# Mutations in a minibinder against a Vibrio LprI-like protein

The target was the lysozyme inhibitor LprI-like N-terminal domain-containing protein from Vibrio.

Target sequence: MVGKKFMAYTMTYCFVFFSSSSFAIDNPDAVDYTQRYLEVVSQYESQLNAIDSTGIDVLAKYSNYMDFLDSELNNAYGLAREKIPSKEFDNLKQSQRQWIKYRDAEFEFIDVNWVQENFGTSSRLSRFHYKASVIKSRTTQLYDYVKNY

Starting binder sequence: MSKEEKEKLIKEAREEMKKILKELREKGLGNMSKRAILRLQSEAVPELDSKSIEEVYEEVKEILKQ

The predicted pose of the binder on its target:
Amino acid sequence: MVGKKFMAYTMTYCFVFFSSSSFAIDNPDAVDYTQRYLEVVSQYESQLNAIDSTGIDVLAKYSNYMDFLDSELNNAYGLAREKIPSKEFDNLKQSQRQWIKYRDAEFEFIDVNWVQENFGTSSRLSRFHYKASVIKSRTTQLYDYVKNY
Amino acid sequence: MSKEEKEKLIKEAREEMKKILKELREKGLGNMSKRAILRLQSEAVPELDSKSIEEVYEEVKEILKQ
Repeated sequence: MVGKKFMAYTMTYCFVFFSSSSFAIDNPDAVDYTQRYLEVVSQYESQLNAIDSTGIDVLAKYSNYMDFLDSELNNAYGLAREKIPSKEFDNLKQSQRQWIKYRDAEFEFIDVNWVQENFGTSSRLSRFHYKASVIKSRTTQLYDYVKNY
Repeated sequence: MSKEEKEKLIKEAREEMKKILKELREKGLGNMSKRAILRLQSEAVPELDSKSIEEVYEEVKEILKQ
């Protein structure tokens, strides 16, 4: 009985994680934005995982991925401003201002930490990876919020 | 950072930007956005501020202009 409960919670938790963008939405436009975003994320990450080099081609792909993530962050925030009621959006605006400060501090830590071994391309790849994760996490979170409006 | 250290980094950034732009073209990646190219440079010379990196980009683009 305990194993079935754990499996049910695990499946529900995994299902909610992947399905939260699908089942909680009453606004089909919000679903379309989130789904397109996740499809492009998956394409970038699949392509990056498939590149068997540390040269300019993988670095360029990462830089393009970061551009995509920055653009999606701005788009998700813009949708939030448009769709979330003004009073609640003021709270999100304050949250976003604090997240920007967090992002800048985290990027500074990443910049300082991943140069200590002096690895050129390898350290740049690590910095891109960790920085992309920071932006991806927030962008996904913002899209998840917006889909409820 | 001192003025001398910054001038040294700017000289290094100029040479690195020339290399980046030539390599991107050789790999068929010349269609990258300015923002993506600046990001490549900022990761190559992380000690240099973003405004200086953008100035280097514009300078090198002008030097390499056909």

All structures were computed rather than measured, and every statement about binding is a prediction drawn from a modelled interface.

## P46D

The first variant placed aspartate at binder Pro46, a loop residue with no stable target contact. The P46D form was predicted to grip the target less tightly than the starting design, which remained the current lead. It could not be placed reliably on the target; the added negative charge may have been repelled by nearby target Asp111.

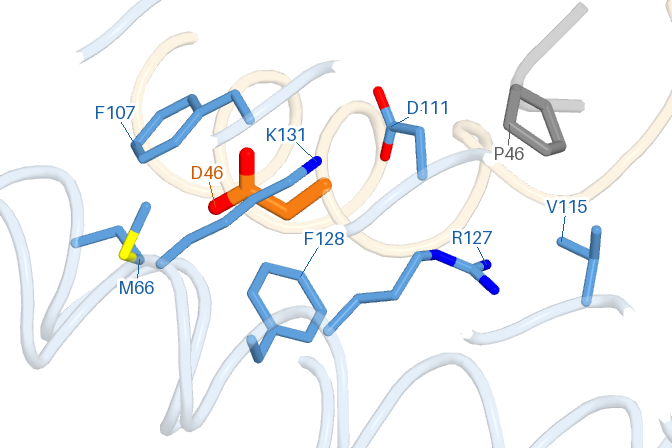
P46D laid onto the earlier design's pose near target Asp111, Arg127 and Lys131, with the old side chain gray, the new one orange and target residues blue. These views use one predicted model apiece and draw its polar contacts as dashes; the description keeps to bonds found in a majority of the models.

## R35H

Binder Arg35, in helix 2, lay against target Asp67, formed a salt bridge with it and hydrogen-bonded to target Ser71. With R35H, predicted binding was about the same, and the current lead was retained. Histidine only grazed Asp67, while binder Arg39 gained a hydrogen bond to target Ser63 and stopped packing against Asp67. The contacts of Arg35 therefore seemed dispensable.

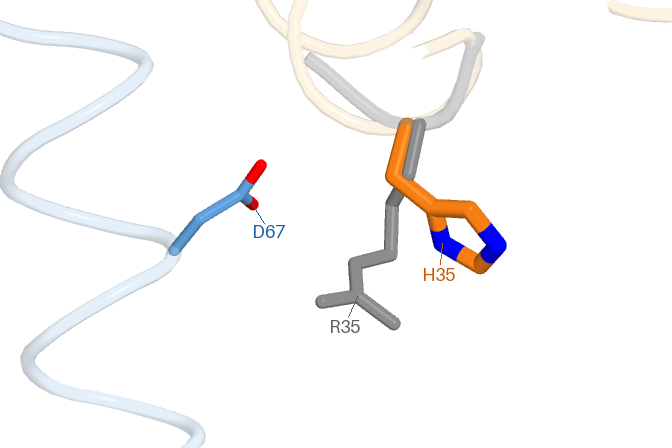
R35H beside target Asp67, with the old binder laid onto the new pose.

## L40W

Leu40, in binder helix 2, nestled among target Leu59, Ala60, Ser63 and Phe128. After L40W, the binder was expected to bind more loosely, and the mutation was dropped. No dependable bound arrangement emerged, perhaps because tryptophan was too bulky for the space leucine had filled.

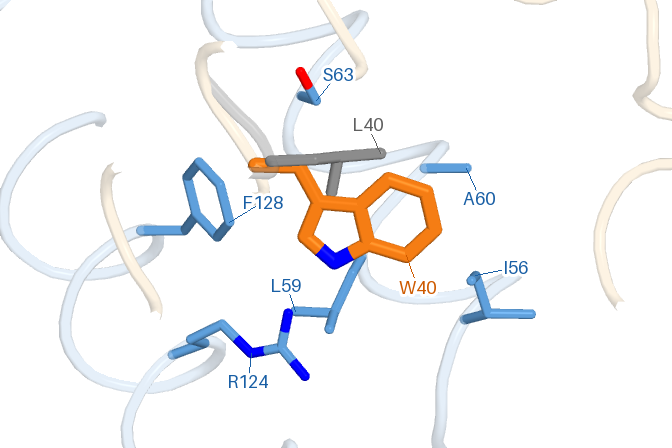
L40W among target Leu59, Ala60, Ser63 and Phe128.

## R39L and E43L

Two residues of binder helix 2 became leucine. Arg39 had formed salt bridges with target Asp67 and Asp70, hydrogen-bonded to the Ser63 backbone and packed against Ser63, Met66, Asp67 and Phe128. Glu43 had paired with target Arg127 and Lys131 and rested on Arg124 and Phe128, close to the like-charged Asp111.

The doubly mutated form was predicted to hold the target less tightly and was set aside. Its placement was uncertain. Leucine cannot make either residue's polar contacts, but the effects of the two mutations could not be separated.

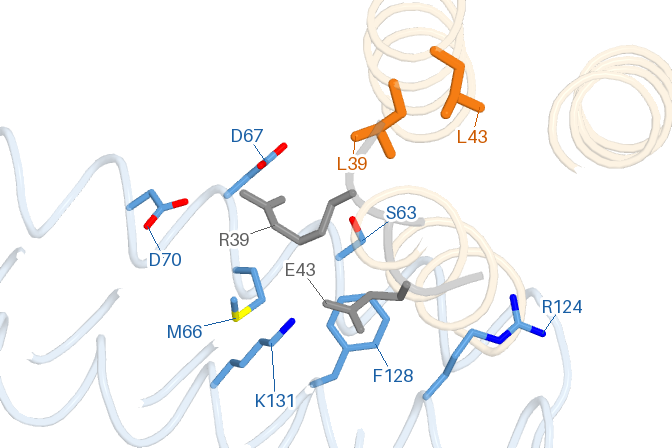
R39L and E43L laid onto the earlier design's pose, near target Asp67, Asp70, Phe128 and Lys131.

## R39G

Here binder Arg39, the partner of target Asp67 and Asp70, was changed alone. R39G gave looser computed binding than the current lead and was not kept. The model settled on no clear complex. Glycine probably sacrificed both packing and polar contacts, and its flexibility may also have destabilized helix 2.

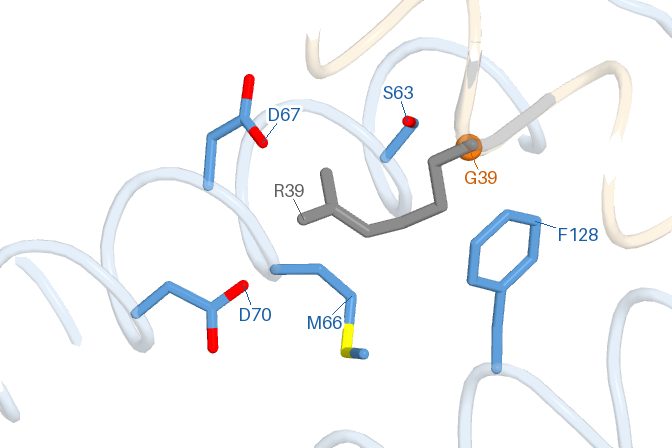
R39G laid onto the earlier design's pose, facing target Ser63, Met66, Asp67 and Asp70.

## E23I and R39D

Binder Glu23, which leaned on target Ile56 from helix 1, became isoleucine, while binder Arg39, facing target Asp67 and Asp70, became aspartate. After both mutations, binding was expected to weaken, and the current lead stood. The variant had no trustworthy pose. Repulsion between Asp39 and the target aspartates was plausible, although E23I may have contributed.

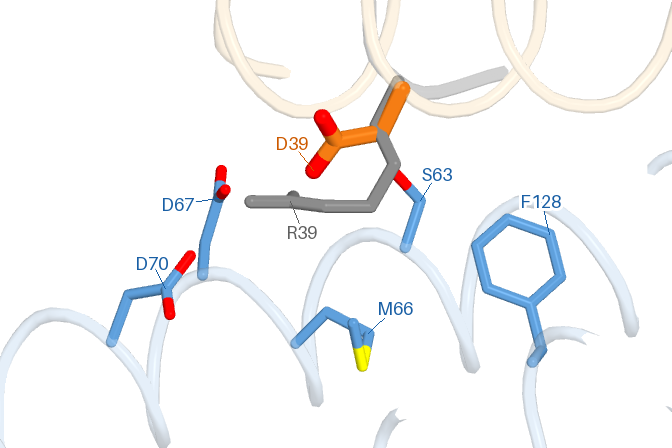
R39D laid onto the earlier design's pose, near target Met66, Asp67 and Asp70.

## L29N and R35H

Binder Leu29, a loop residue that brushed target Asp57 and Ala60, was mutated together with Arg35, the binder's link to target Asp67 and Ser71. This form was predicted to grip less tightly and was discarded. Its position on the target was unresolved. Because R35H alone had been roughly neutral, the loss pointed to L29N or the combination, possibly because leucine helped shape the loop.

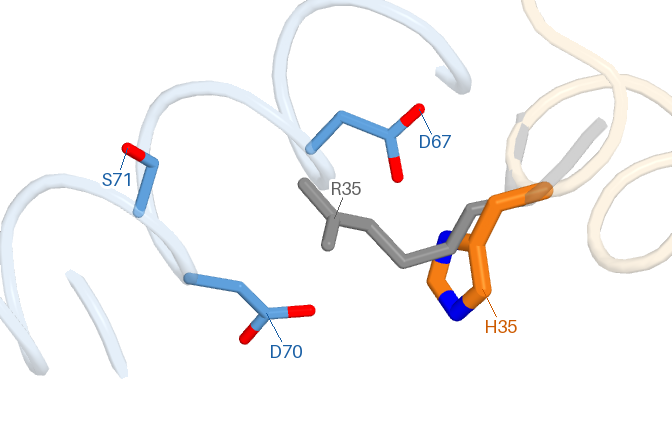
R35H with target Asp67, Asp70 and Ser71.

## E23L

Leucine replaced binder Glu23, which had packed against target Ile56 from helix 1. With E23L, the modelled binder bound more loosely, leaving the current lead unchanged. No reliable pose was available to explain the result, but a hydrophobic neighbour on the target was evidently no guarantee that leucine would help.

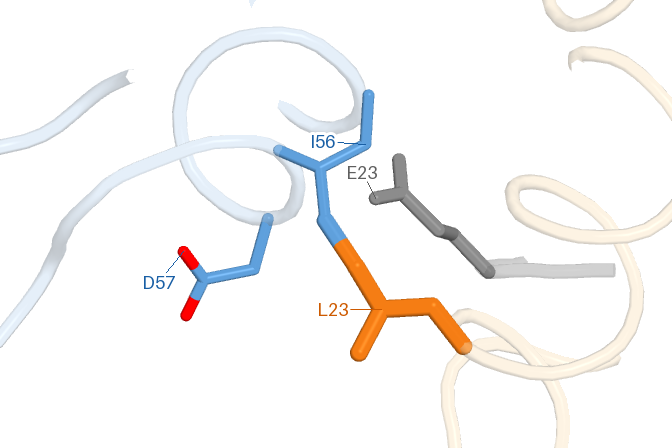
E23L near target Ile56 and Asp57.

## E43N

Binder Glu43, in helix 2, formed salt bridges with target Arg127 and Lys131 but also sat near the negative charge of Asp111. After E43N, the binder was expected to bind far more tightly, and this variant became the current lead.

Asn43 gave up both salt bridges, kept the packing against target Arg124 and Phe128 and the backbone hydrogen bond to Arg127, and added a hydrogen bond to the Arg124 backbone. Binder Pro46 now rested on target Asp111 and binder Arg35 paired with target Asp70, while binder Met32 left target Asn64. The neutral amide probably relieved repulsion from Asp111 while still forming hydrogen bonds, a benefit that apparently outweighed the lost salt bridges.

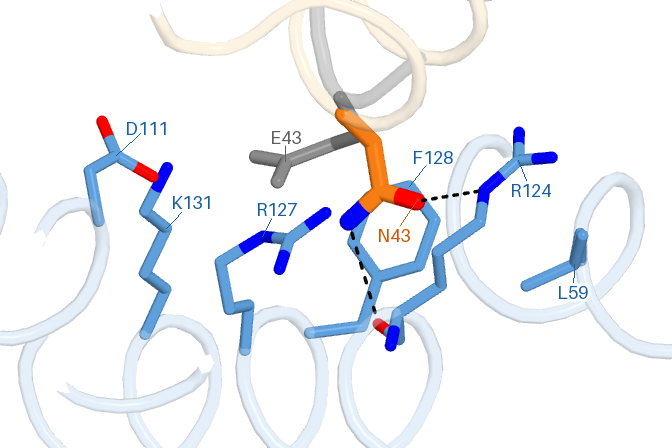
E43N among target Asp111, Arg124, Arg127, Phe128 and Lys131.

## A44L

Ala44, in binder helix 2, made only glancing contact with target Arg124. The A44L form was predicted to grip less tightly than the current lead and was not retained. Leucine did pack against Arg124, and some contacts appeared elsewhere, but binder Leu24, Arg35 and Ala36 lost interactions with target Ile56, Asp70 and Ser63, respectively. The larger side chain may have shifted the binder's seating.

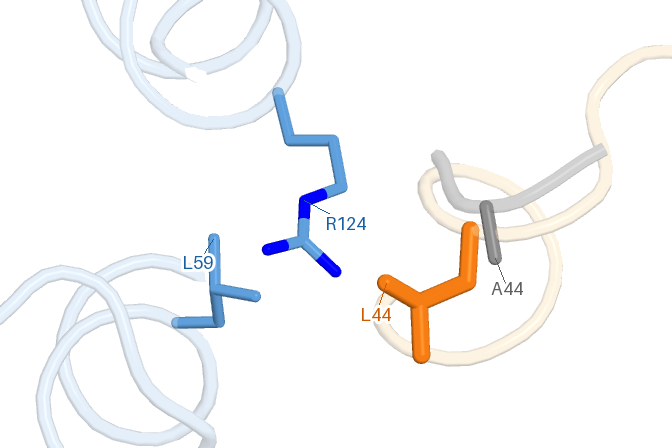
A44L beside target Leu59 and Arg124.

## L24Y

Leu24, in binder helix 1, lay against target Ile56. With L24Y, predicted binding was far looser, and the mutation was rejected. Tyrosine abandoned Ile56 to contact target Ala60 and hydrogen-bond to Asn64. Despite gains elsewhere, binder Arg39 lost its packing against target Ser63 and its bond to that residue's backbone. A compact aliphatic side chain seemed to suit Ile56 better than a long aromatic one.

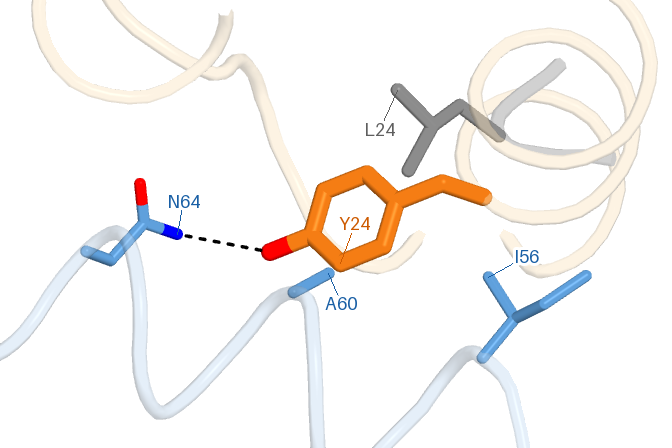
L24Y with target Ile56, Ala60 and Asn64.

## R35K

In the current lead, Arg35 of binder helix 2 formed salt bridges with target Asp67 and Asp70. After R35K, the binder was expected to bind more tightly, and the mutation was carried forward with E43N. Lysine kept only the bridge to Asp70. Its slimmer tip may have fitted this acidic patch more easily, but the contacts alone did not explain the gain.

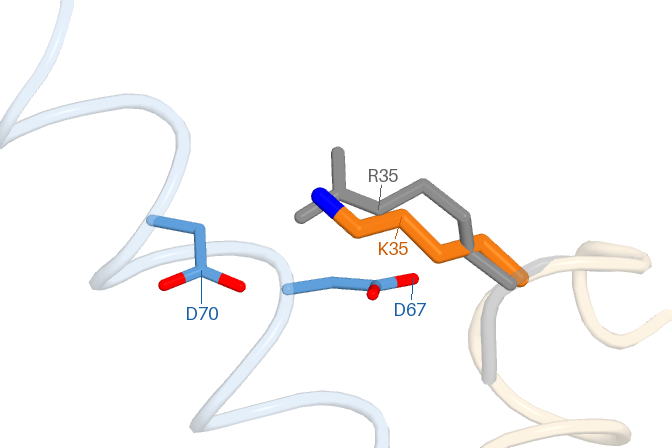
R35K facing target Asp67 and Asp70.

## A36M and N43M

Methionine replaced two residues of binder helix 2: Ala36, which sat against target Ser63 and bonded to it through the backbone, and Asn43, which engaged target Arg124, Arg127 and Phe128. This form was predicted to grip far less tightly and was dropped. No convincing complex emerged. Crowding at position 36, loss of the amide at 43, or both could have been responsible.

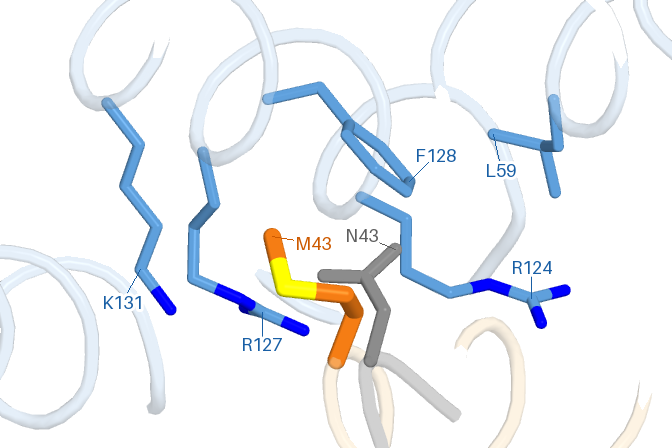
N43M near target Arg124, Arg127 and Phe128.

## R39Q and N43F

Binder Arg39, still paired with target Asp67 and Asp70, became glutamine, and binder Asn43, hydrogen-bonded to target Arg124 and Arg127, became phenylalanine. Together they gave much looser computed binding, so the current lead stayed. The bound geometry was undetermined. The variant removed a charge and put a bulky ring in place of a small amide, and either might have mattered.

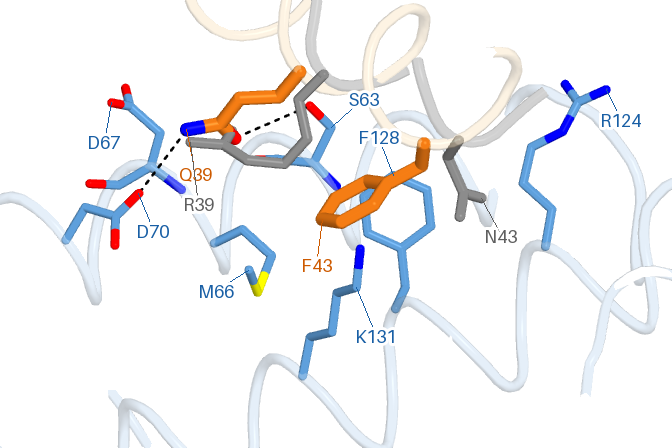
R39Q and N43F with target Asp67, Asp70, Arg124 and Phe128.

## E16W

Glu16, in binder helix 1, formed a salt bridge with target Arg124. After E16W, the binder was expected to bind far more loosely, and the variant was set aside. Tryptophan lay against Arg124, and binder Ile20 and Met32 gained packing with target Ile56 and Asn64, respectively. This added contact apparently could not replace the charge pairing.

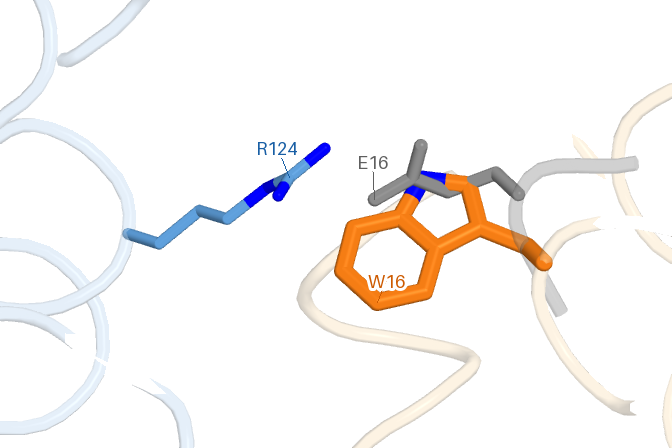
E16W beside target Arg124.

## E23L in the R35K and E43N background

Binder Glu23 still rested on target Ile56 in the current lead when it was again changed to leucine. This E23L form was predicted to grip far less tightly and was not kept. Leucine preserved the Ile56 contact, binder Met32 reached target Asn64, and binder Leu40 gained a backbone hydrogen bond to target Arg124. These contacts did not account for the loss; glutamate may have supported the binder's own helix or charge balance.

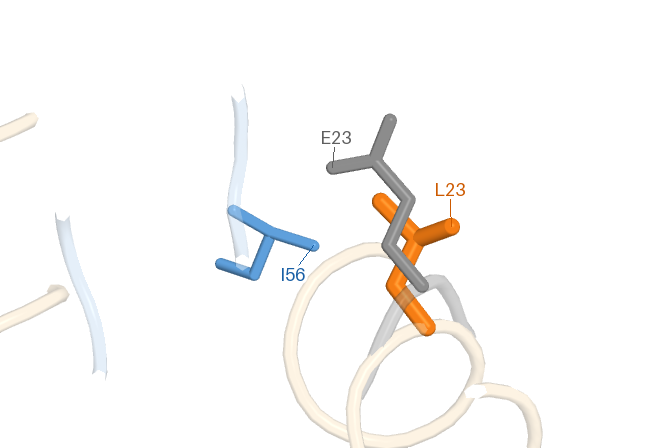
E23L against target Ile56.

## R39H and Q41L

In binder helix 2, histidine replaced Arg39, which contacted target Ser63, Met66, Asp67, Asp70 and Phe128, and leucine replaced Gln41, which had no persistent target contact. With both mutations, predicted binding was tighter, and the variant became the current lead.

His39 packed against Ser63, Met66 and Asp67 and hydrogen-bonded to Asp70, without arginine's salt bridges. Leu41 still had no regular partner. Binder Ala36 moved its packing from target Ser63 to Asn64, and binder Ala44 gained a backbone hydrogen bond to target Arg124. Binder Lys35 lost its bridge to Asp70, and binder Leu40 its contact with Phe128. Histidine may have supplied packing and polarity more compactly, or leucine may have stabilized the helix, but neither was tested alone.

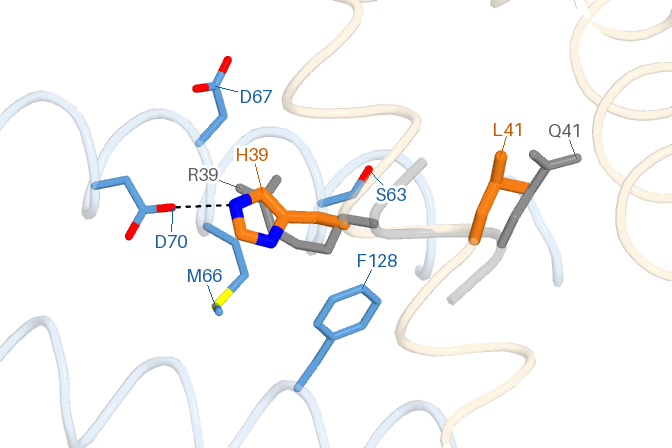
R39H and Q41L with target Ser63, Met66, Asp67 and Asp70.

## The resulting design and the target's preferences

The best design combined R35K, R39H, Q41L and E43N. It had a confidently modelled interface and was predicted to bind far more tightly than the starting design.

Final binder sequence: MSKEEKEKLIKEAREEMKKILKELREKGLGNMSKKAILHLLSNAVPELDSKSIEEVYEEVKEILKQ

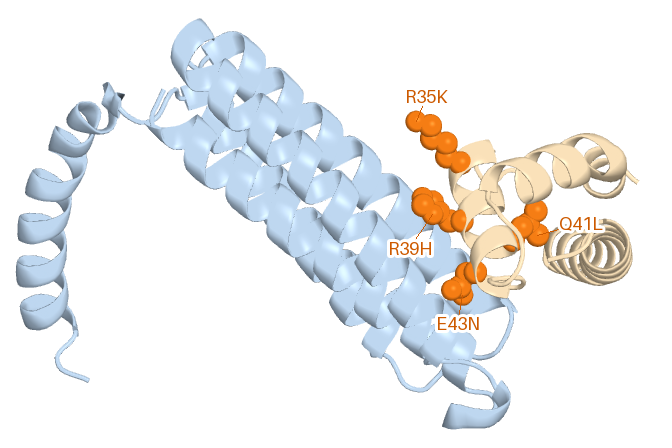
The whole final complex, with the target pale blue, the binder pale orange and side chains that differ from the start as orange spheres.

The predictions favored a binder that engaged three parts of the target's helical surface. Near target Asp111, Arg124, Arg127 and Phe128, the clearest preference was for a small, neutral hydrogen-bonding residue, asparagine, at binder position 43. Around it, they favored an acidic Glu16 to pair with Arg124, a small Ala44, and Pro46 against Asp111.

Along target Ser63, Met66, Asp67 and Asp70, they favored a side chain at binder position 39 that could both pack and donate a hydrogen bond: arginine, or histidine when accompanied by Leu41. Lysine was preferred to arginine at binder position 35, while binder Ser33 and the Ala36 backbone supplied further hydrogen bonds.

At the hydrophobic patch of target Ile56, Leu59 and Ala60, the favored binder kept leucines at 24 and 40, with Glu23, Lys27 and Met32 completing the packing.

The predictions argued against large aromatics at binder positions 16, 24 and 40, leucine at 23 or 44, glycine at 39, and acidic residues at 43 or 46. Hydrophobic residues at 43 also fared poorly, although they were only tried alongside other mutations.